Designing a minibinder against an HPr-rel-A system PqqD family peptide chaperone

The target is the HPr-rel-A system PqqD family peptide chaperone from Accumulibacter sp.

Target sequence: MGDAAREENLCVSRAAASSGLLWRSWEDDLYIVHQASSAETHVFNGPTAAILRLLDDRPLALDNLKTHVEEALGAQRGDLAEADFYFAVHRLDELGLIECVQAADDVR

Starting binder, 79 residues: MERRYEVAGVEIDQRLTVDDDGYYILELVLRPADDEEEPIRVSFDANDPEAFRRVAEIFSDGSPEFVRAVEELYELGRR

A model of the two together, with the target as the first chain:
Amino acid sequence: MGDAAREENLCVSRAAASSGLLWRSWEDDLYIVHQASSAETHVFNGPTAAILRLLDDRPLALDNLKTHVEEALGAQRGDLAEADFYFAVHRLDELGLIECVQAADDVR
Amino acid sequence: MERRYEVAGVEIDQRLTVDDDGYYILELVLRPADDEEEPIRVSFDANDPEAFRRVAEIFSDGSPEFVRAVEELYELGRR
């Protein structure tokens, strides 16, 4: 039926370049993040920063990540627009801070 | 859209663009007063007007703490 749905078992993890990130919070909902590998500095909003922090210790399934972000922000399920969430994921991937890979069967 | 202004003695070149997908990209180049220091580049990717307004408020208030925080992170990242 829908083969694309079976290929969406993606797992999100911190990329190697993000192991040396330097952080400074600003007014509770903005975060100044310096990526030493590129010598670039970024300002991320709460959802984007939450993605990075949630991945500090382990990979997470993409299907669950949005809900984890909403919980970390103290938001209700569904409060984060899906387009805003996927924008944040794609930007972090483009910046080389996260990786999206096919999940092994044992990742939750 | 380009603007130039000064915060805490640091000259800032600000450029706002909208990409093909309709996302706002704000780029700042911070030029320290010391000519021997290289400019610092900061980017904001915002997909909503509130994030853009928050950036404008940071700079309209002339917050030297924000500029100092950026400079400190950049220096720490060098060594």
């Amino acid at each position: 039926m829908g083969d694309a749905a079976r290929e969406e078992n993606l797992c999100v993890s911190r990329a190697a370049a993000s192991s040396g990130l330097l952080w400074r919070s600003w007014e509770d909902d903005l975060y100044i993040v310096h990526q030493a590998s590129s010598a670039e500095t970024h300002v991320f909003n709460g959802p984007t920063a939450a993605i990075l922090r949630l991945l500090d210790d382990r990979p997470l399934a993409l299907d669950n990540l949005k809900t984890h972000v909403e919980e970390a922000l103290g938001a209700q399920r569904g409060d984060l627009a899906e387009a805003d969430f996927y924008f944040a994921v794609h930007r972090l991937d483009e910046l080389g801070l996260i990786e999206c890979v096919q999940a092994a069967d044992d990742v939750r | 859209m380009e603007r130039r202004y000064e915060v805490a003695g640091v000259e800032i070149d600000q450029r706002l663009t909208v990409d093909d997908d309709g996302y706002y990209i704000l780029e700042l180049v911070l030029r320290p007063a010391d000519d021997e220091e290289e400019p610092i580049r900061v980017s904001f990717d915002a997909n909503d007007p509130e994030a853009f307004r928050r950036v404008a408020e940071i700079f309209s208030d002339g917050s030297p703490e924000f500029v100092r925080a950026v400079e400190e992170l950049y220096e720490l990242g060098r060594r």

Every structure and every verdict on binding below comes from computation; nothing here was measured in a laboratory.

1. The first trial takes the starting design as the template and combines D45Q with E65F. Asp45, on the binder's strand 4, lies against the target's Phe87 and forms a salt bridge with the target's Arg91. Glu65, on binder helix 1, rests on the target's Trp26. The double variant is less likely to bind, by the model, and the template stands. Its pose is too uncertain to read contacts from. One plausible factor is that Gln45 gives up the charge facing Arg91 while staying polar beside Phe87, though E65F may matter as much.

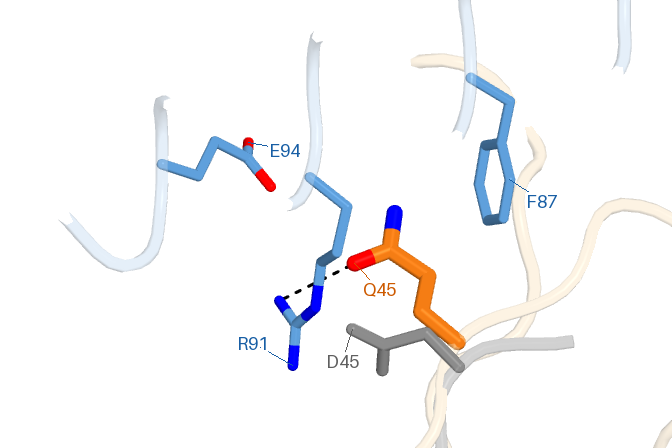
Close-up of D45Q, with the old side chain in gray, the new one in orange and the target's Phe87, Arg91 and Glu94 in blue. These views use one predicted model apiece and draw its polar contacts as dashes; some don't hold up in repeat predictions, and the text doesn't count them.

2. The next trial brings together L73Y and L76Q, both on binder helix 1. Leu73 nestles among the target's Leu22, Trp23, Arg24, Ile32 and His34, while Leu76 only grazes Leu22. The modelled interface deteriorates, and neither edit is kept. No reliable pose shows where the new side chains go. Tyr73 is bulkier than leucine and carries a polar hydroxyl, which may suit this largely nonpolar setting less well; the share owed to L76Q is unknown.

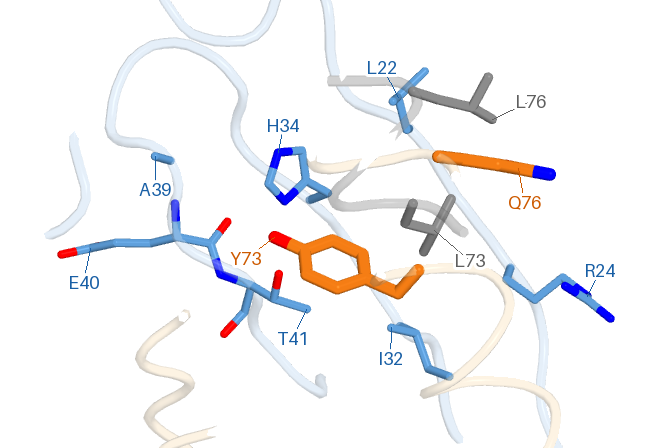
Close-up of L73Y and L76Q, laid onto the earlier design's pose, near the target's Leu22, Arg24, Ile32, His34, Ala39, Glu40 and Thr41.

3. Here the edits are F44Y and F66R. Phe44, on binder strand 4, covers the target's Val43. Phe66, on helix 1, sits against the target's Trp26, Ile32 and Val43. With both changes the binder is less likely to bind, by the model, so the template is unchanged. The new contacts cannot be assigned with confidence. A likely contributor is Arg66, which puts a positive charge where an aromatic ring met mostly nonpolar neighbors.

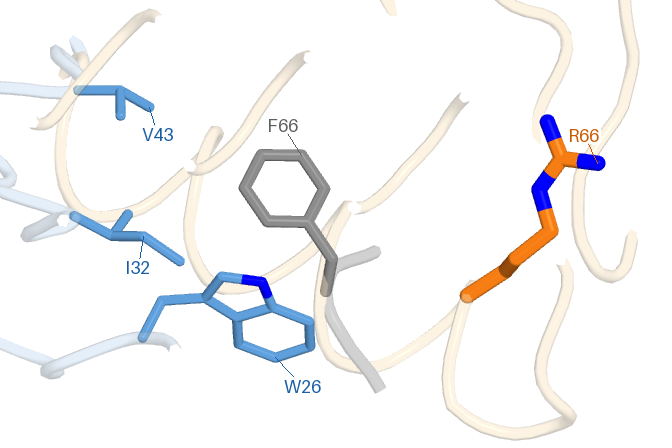
Close-up of F66R, laid onto the earlier design's pose, with the target's Trp26, Ile32 and Val43.

4. This trial makes Y74F and L76A. Tyr74, on binder helix 1, leans on the target's His34; Leu76, two positions further along, makes only a slight contact with the target's Leu22. By the model, the pair is less likely to bind, and the template carries on as before. The predicted pose is not firm enough to trace what replaces those contacts. Phe74 keeps the ring but loses the hydroxyl, and Ala76 has less nonpolar surface; either loss could contribute.

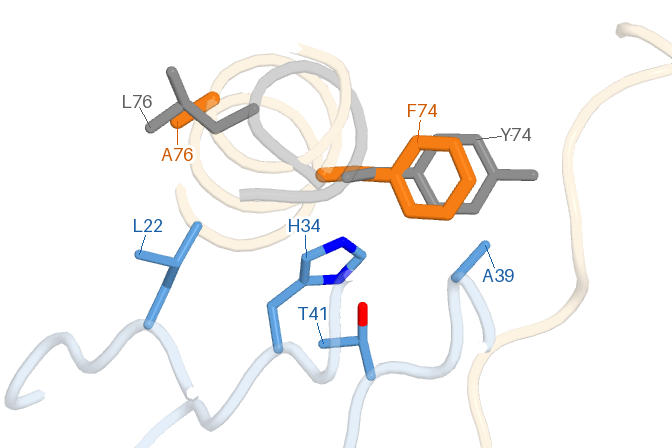
Close-up of Y74F and L76A beside the target's Leu22, His34, Ala39 and Thr41.

5. N47F is joined by L73K. Asn47, in a binder loop, touches the target's Phe87, and Leu73 occupies its helix 1 site against Leu22, Trp23, Arg24, Ile32 and His34 of the target. The modelled interface deteriorates, and both edits are dropped. The contacts of Phe47 and Lys73 remain unresolved. Lys73 probably hurts, since it brings a positive charge close to the target's Arg24 and into nonpolar surroundings; N47F cannot be judged separately.

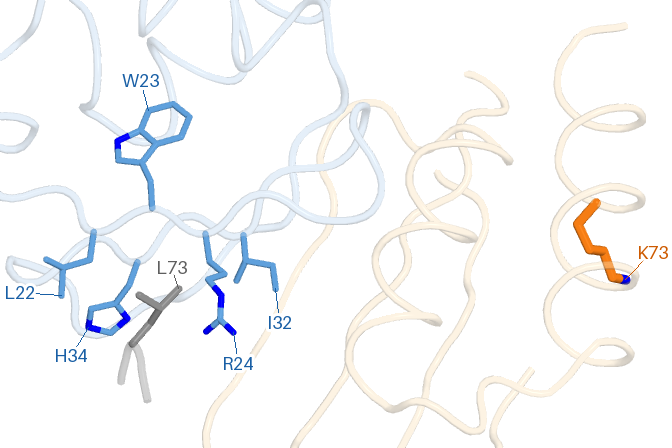
Close-up of L73K, laid onto the earlier design's pose, with the target's Leu22, Trp23, Arg24, Ile32 and His34.

6. Y23N and L73A come next. Tyr23, on binder strand 3, lies against the target's Phe87, at the other side of the interface from Leu73 and its cluster around the target's Ile32. The double variant is less likely to bind, by the model, and the template is retained. Its contacts cannot be read reliably. Both replacements are smaller, and Asn23 also lacks an aromatic ring, so lost nonpolar contact is a reasonable inference for the pair.

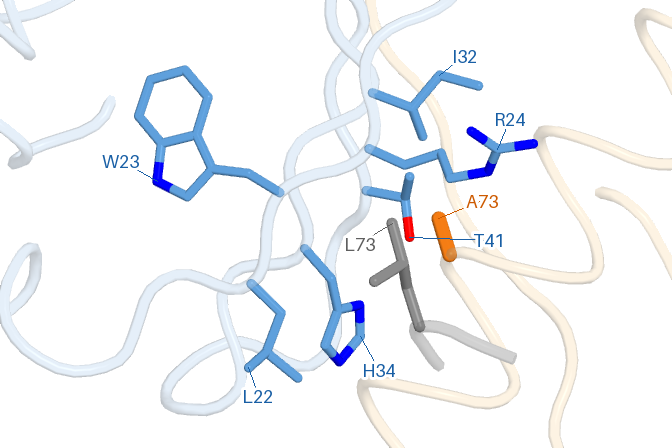
Close-up of L73A with the target's Leu22, Trp23, Arg24, Ile32, His34 and Thr41.

7. Two isoleucines enter binder helix 1 through A69I and Y74I. Ala69 lightly touches the target's Arg24 and Ile32, and Tyr74 lies on the target's His34. Binding is predicted to be less likely, and neither isoleucine is carried forward. The model does not settle on a pose that would show their contacts. Ile69 may be too large for its site, while Ile74 lacks the aromatic ring that faced His34; the trial cannot separate these effects.

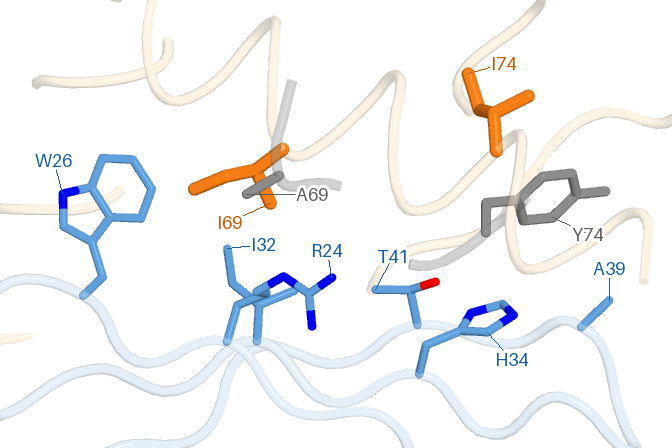
Close-up of A69I and Y74I with the target's Arg24, Trp26, Ile32, His34, Ala39 and Thr41.

8. Y23E and L73E place two acidic residues in the binder. Tyr23 covers the target's Phe87 from strand 3; Leu73 sits among Leu22, Trp23, Arg24, Ile32 and His34 from helix 1. The modelled interface deteriorates sharply, leaving the template in place. No dependable contacts emerge for either glutamate. Both edits exchange nonpolar surface for negative charge, a probable cost beside Phe87 and Ile32, even with Arg24 near position 73.

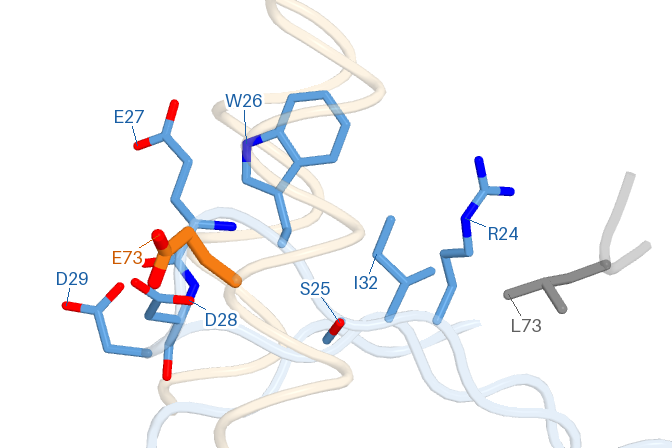
Close-up of L73E, laid onto the earlier design's pose, with the target's Arg24, Ser25, Trp26, Glu27, Asp28, Asp29 and Ile32.

9. I58M and Y74L both fall on binder helix 1. Ile58 rests on the target's Trp26, and Tyr74 on the target's His34. Together they make the binder less likely to bind, by the model, and the template stays put. What the new residues touch is left undetermined. Met58 remains nonpolar, so the loss of the aromatic ring at position 74 is one possible reason, but this trial does not isolate it.

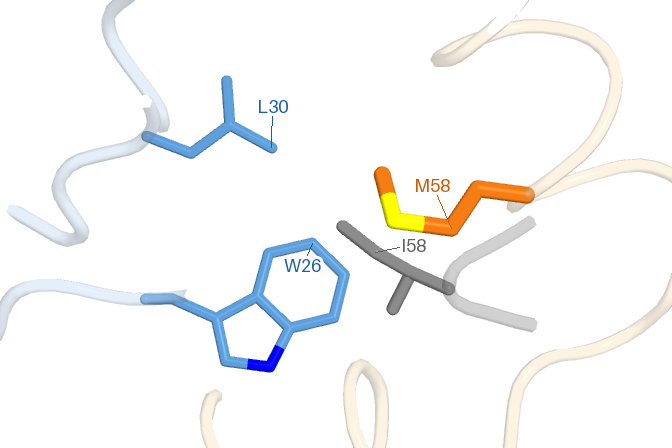
Close-up of I58M with the target's Trp26 and Leu30.

10. F44W and F66Y change two aromatic residues into two others. Phe44 contacts the target's Val43 from binder strand 4, and Phe66 meets Trp26, Ile32 and Val43 from helix 1. The modelled interface deteriorates, and both phenylalanines remain in the template. The variant's contacts are not confidently placed. Trp44 adds bulk and Tyr66 adds a polar group, so aromatic character alone may not be enough at these sites.

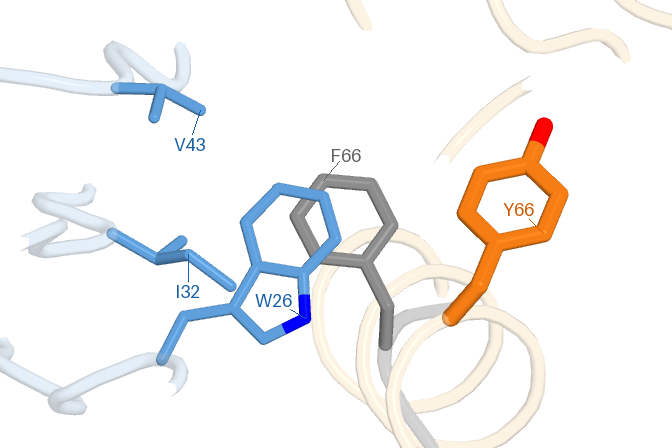
Close-up of F66Y with the target's Trp26, Ile32 and Val43.

11. F44Y is now accompanied by E72P. Phe44 covers the target's Val43, while Glu72, on binder helix 1, forms a salt bridge with the target's Arg24. This version is less likely to bind, by the model, and is not adopted. Its interface cannot be described with confidence. Pro72 removes the negative charge and is poorly suited to the middle of a helix, which probably contributes; F44Y may add to the damage.

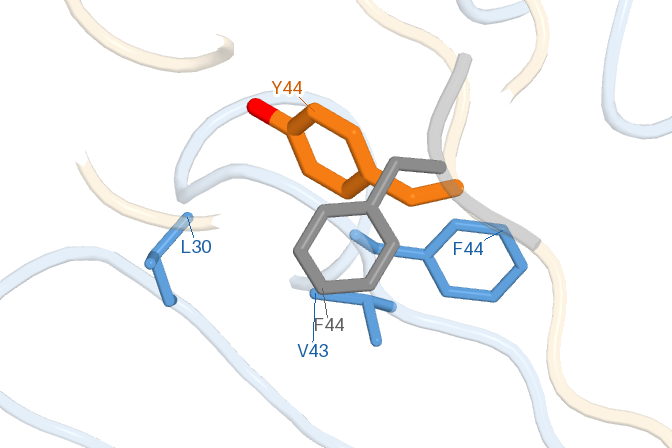
Close-up of F44Y with the target's Leu30, Val43 and Phe44.

12. D45M is paired with S63G. Asp45 touches the target's Phe87 and Arg91 and has its salt bridge with Arg91; Ser63, on binder helix 1, makes only marginal contact with the target's Trp26. This variant is much more likely to bind, by the model, and both edits enter the template. Met45 still lies against Phe87 and Arg91, without the salt bridge. Gly63 has no steady contact with the target, and the binder's Arg54 loses its salt bridge with the target's Glu27. Methionine's nonpolar side chain may suit Phe87 better than a charged one, though the share due to S63G is unknown.

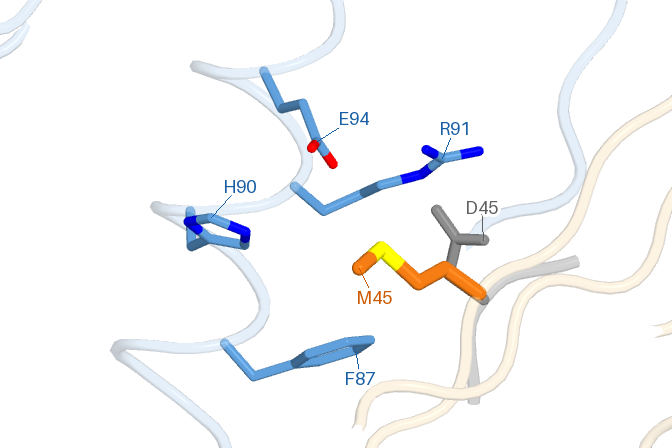
Close-up of D45M with the target's Phe87, His90, Arg91 and Glu94.

13. On the new template, R41E accompanies L73E. Arg41, on binder strand 4, has a backbone-to-backbone hydrogen bond with the target's Thr41; Leu73 now contacts the target's Leu22, Arg24, Ile32 and His34. Predicted binding becomes much less likely, and the template keeps Arg41 and Leu73. The variant's contacts are too uncertain to list. Glu73 again places a charge in a mainly nonpolar cluster, a likely part of the cost, while the effect of R41E is not isolated.

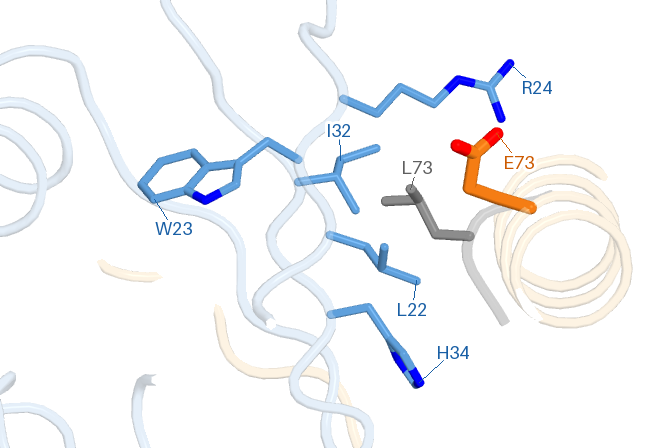
Close-up of L73E with the target's Leu22, Trp23, Arg24, Ile32 and His34.

14. This trial consists of D19Y and E65K. Asp19, on binder strand 2, has no steady contact with the target, and Glu65 rests on the target's Trp26 from helix 1. The modelled interface deteriorates badly, so neither edit is kept. Tyr19 gains just a faint touch on the target's Glu94, and Lys65 stays against Trp26. These contacts do not explain so large a drop.

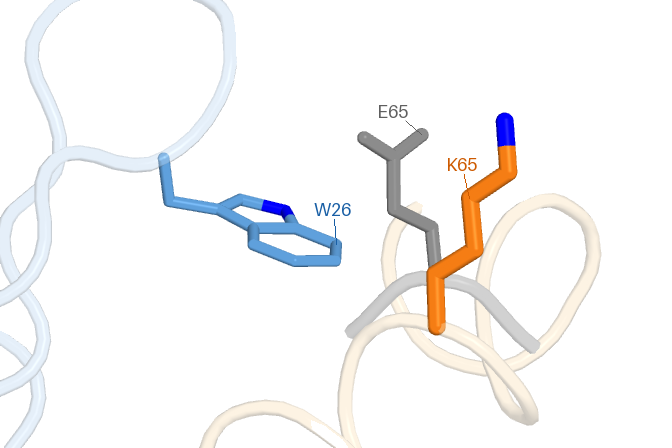
Close-up of E65K with the target's Trp26.

15. I58L and L73I exchange one branched or unbranched aliphatic side chain for another on binder helix 1. Ile58 lies on the target's Trp26, and Leu73 on Leu22, Arg24, Ile32 and His34. The predicted likelihood of binding is essentially unchanged, and the template is left as it was. Leu58 contacts Trp26 and Glu27; Ile73 reaches Leu22, Trp23, Ile32 and His34, but not Arg24. The binder's Phe59 gains contact with Trp26 as Glu65 loses it. Similar size and nonpolar character probably account for the tolerance.

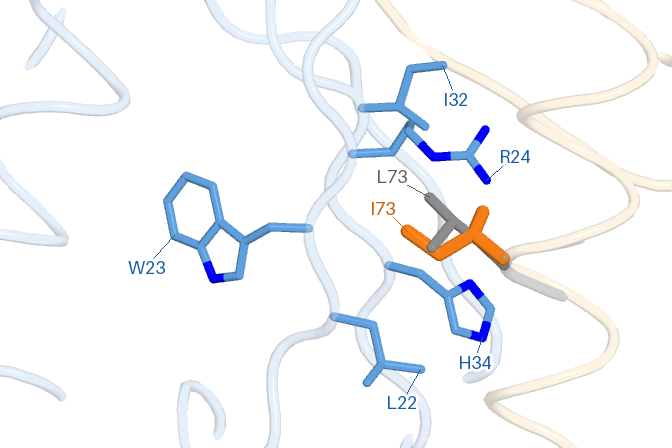
Close-up of L73I with the target's Leu22, Trp23, Arg24, Ile32 and His34.

16. D21R is combined with A51E. Asp21, in a binder loop, brushes the target's His90; Ala51, on helix 1, has no steady contact with the target. The pair is more likely to bind, by the model, and both edits join D45M and S63G in the template. Arg21 forms a salt bridge with the target's Glu94, and Glu51 makes a hydrogen bond and close contact with the target's Asn45. The binder's Tyr23 loses its contact with His90. The new polar and charged pairings plausibly outweigh that loss, but their separate contributions are unknown.

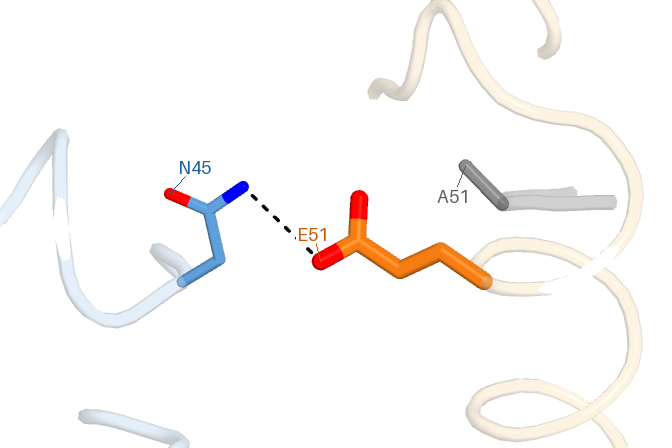
Close-up of A51E with the target's Asn45.

17. L73K returns, this time with Y74H. Leu73 again contacts all five target residues, Leu22, Trp23, Arg24, Ile32 and His34, and Tyr74 lies on His34. The combination is less likely to bind, by the model, and the template does not change. Lys73 retains contact only with Leu22 and Arg24. His74 still meets His34, and the binder's Arg21 gains a hydrogen bond to the target's His90. Lost nonpolar contact at position 73, with a positive charge now near Arg24, is a likely reason.

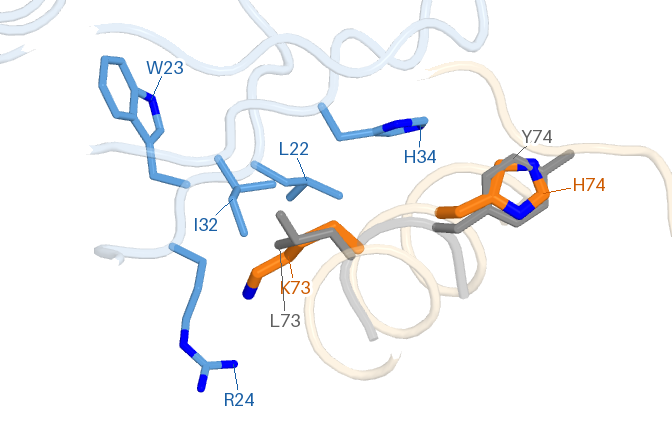
Close-up of L73K and Y74H with the target's Leu22, Trp23, Arg24, Ile32 and His34.

The overall best is the template from trial 16, carrying D21R, D45M, A51E and S63G. By the model, it is much more likely to bind than the starting design.

Final binder sequence: MERRYEVAGVEIDQRLTVDDRGYYILELVLRPADDEEEPIRVSFMANDPEEFRRVAEIFSDGGPEFVRAVEELYELGRR

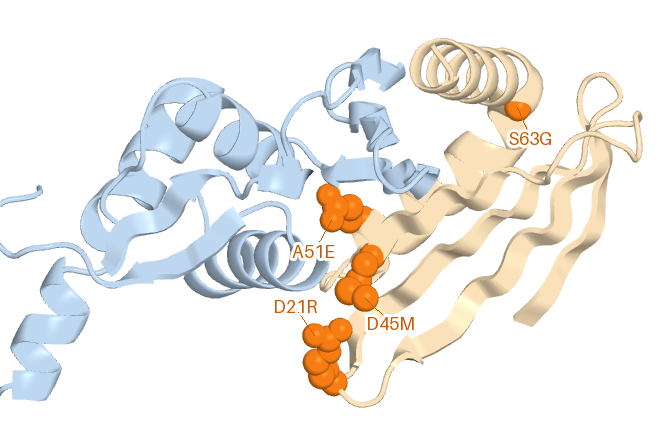
The whole final complex, with the target in pale blue, the binder in pale orange and the side chains that differ from the start as orange spheres.

What this target wants, as far as the predictions show, is a nonpolar helix face bordered by well-matched polar contacts. Binder position 73 is the clearest case. It faces the target's Leu22, Trp23, Arg24, Ile32 and His34, and the predictions favor leucine, with isoleucine tolerated alongside I58L. Every trial with Tyr, Ala, Lys or Glu there fares worse, although each also carries a second edit. Nearby, Phe66 serves Trp26, Ile32 and Val43, and neither Arg nor Tyr replaces it successfully in the combinations tried. Position 58 calls for an aliphatic side chain against Trp26.

Phe44 against Val43 and Tyr74 against His34 are also best left alone: every combination that alters either one is disfavored, though none tests it by itself. Around the target's Phe87, the predictions favor keeping Tyr23 and having a nonpolar Met45, with the reservation that D45M arrived with S63G.

At the edges, charge should complement the target: Arg21 faces Glu94, Glu72 faces Arg24, and Arg54 faces Asp29. Glu51 adds a polar partner for Asn45. The patterns to avoid are charge or lost bulk at position 73, proline within helix 1, and the assumption that a preserved contact is enough, since Lys65 still touches Trp26 in a variant predicted to do much worse.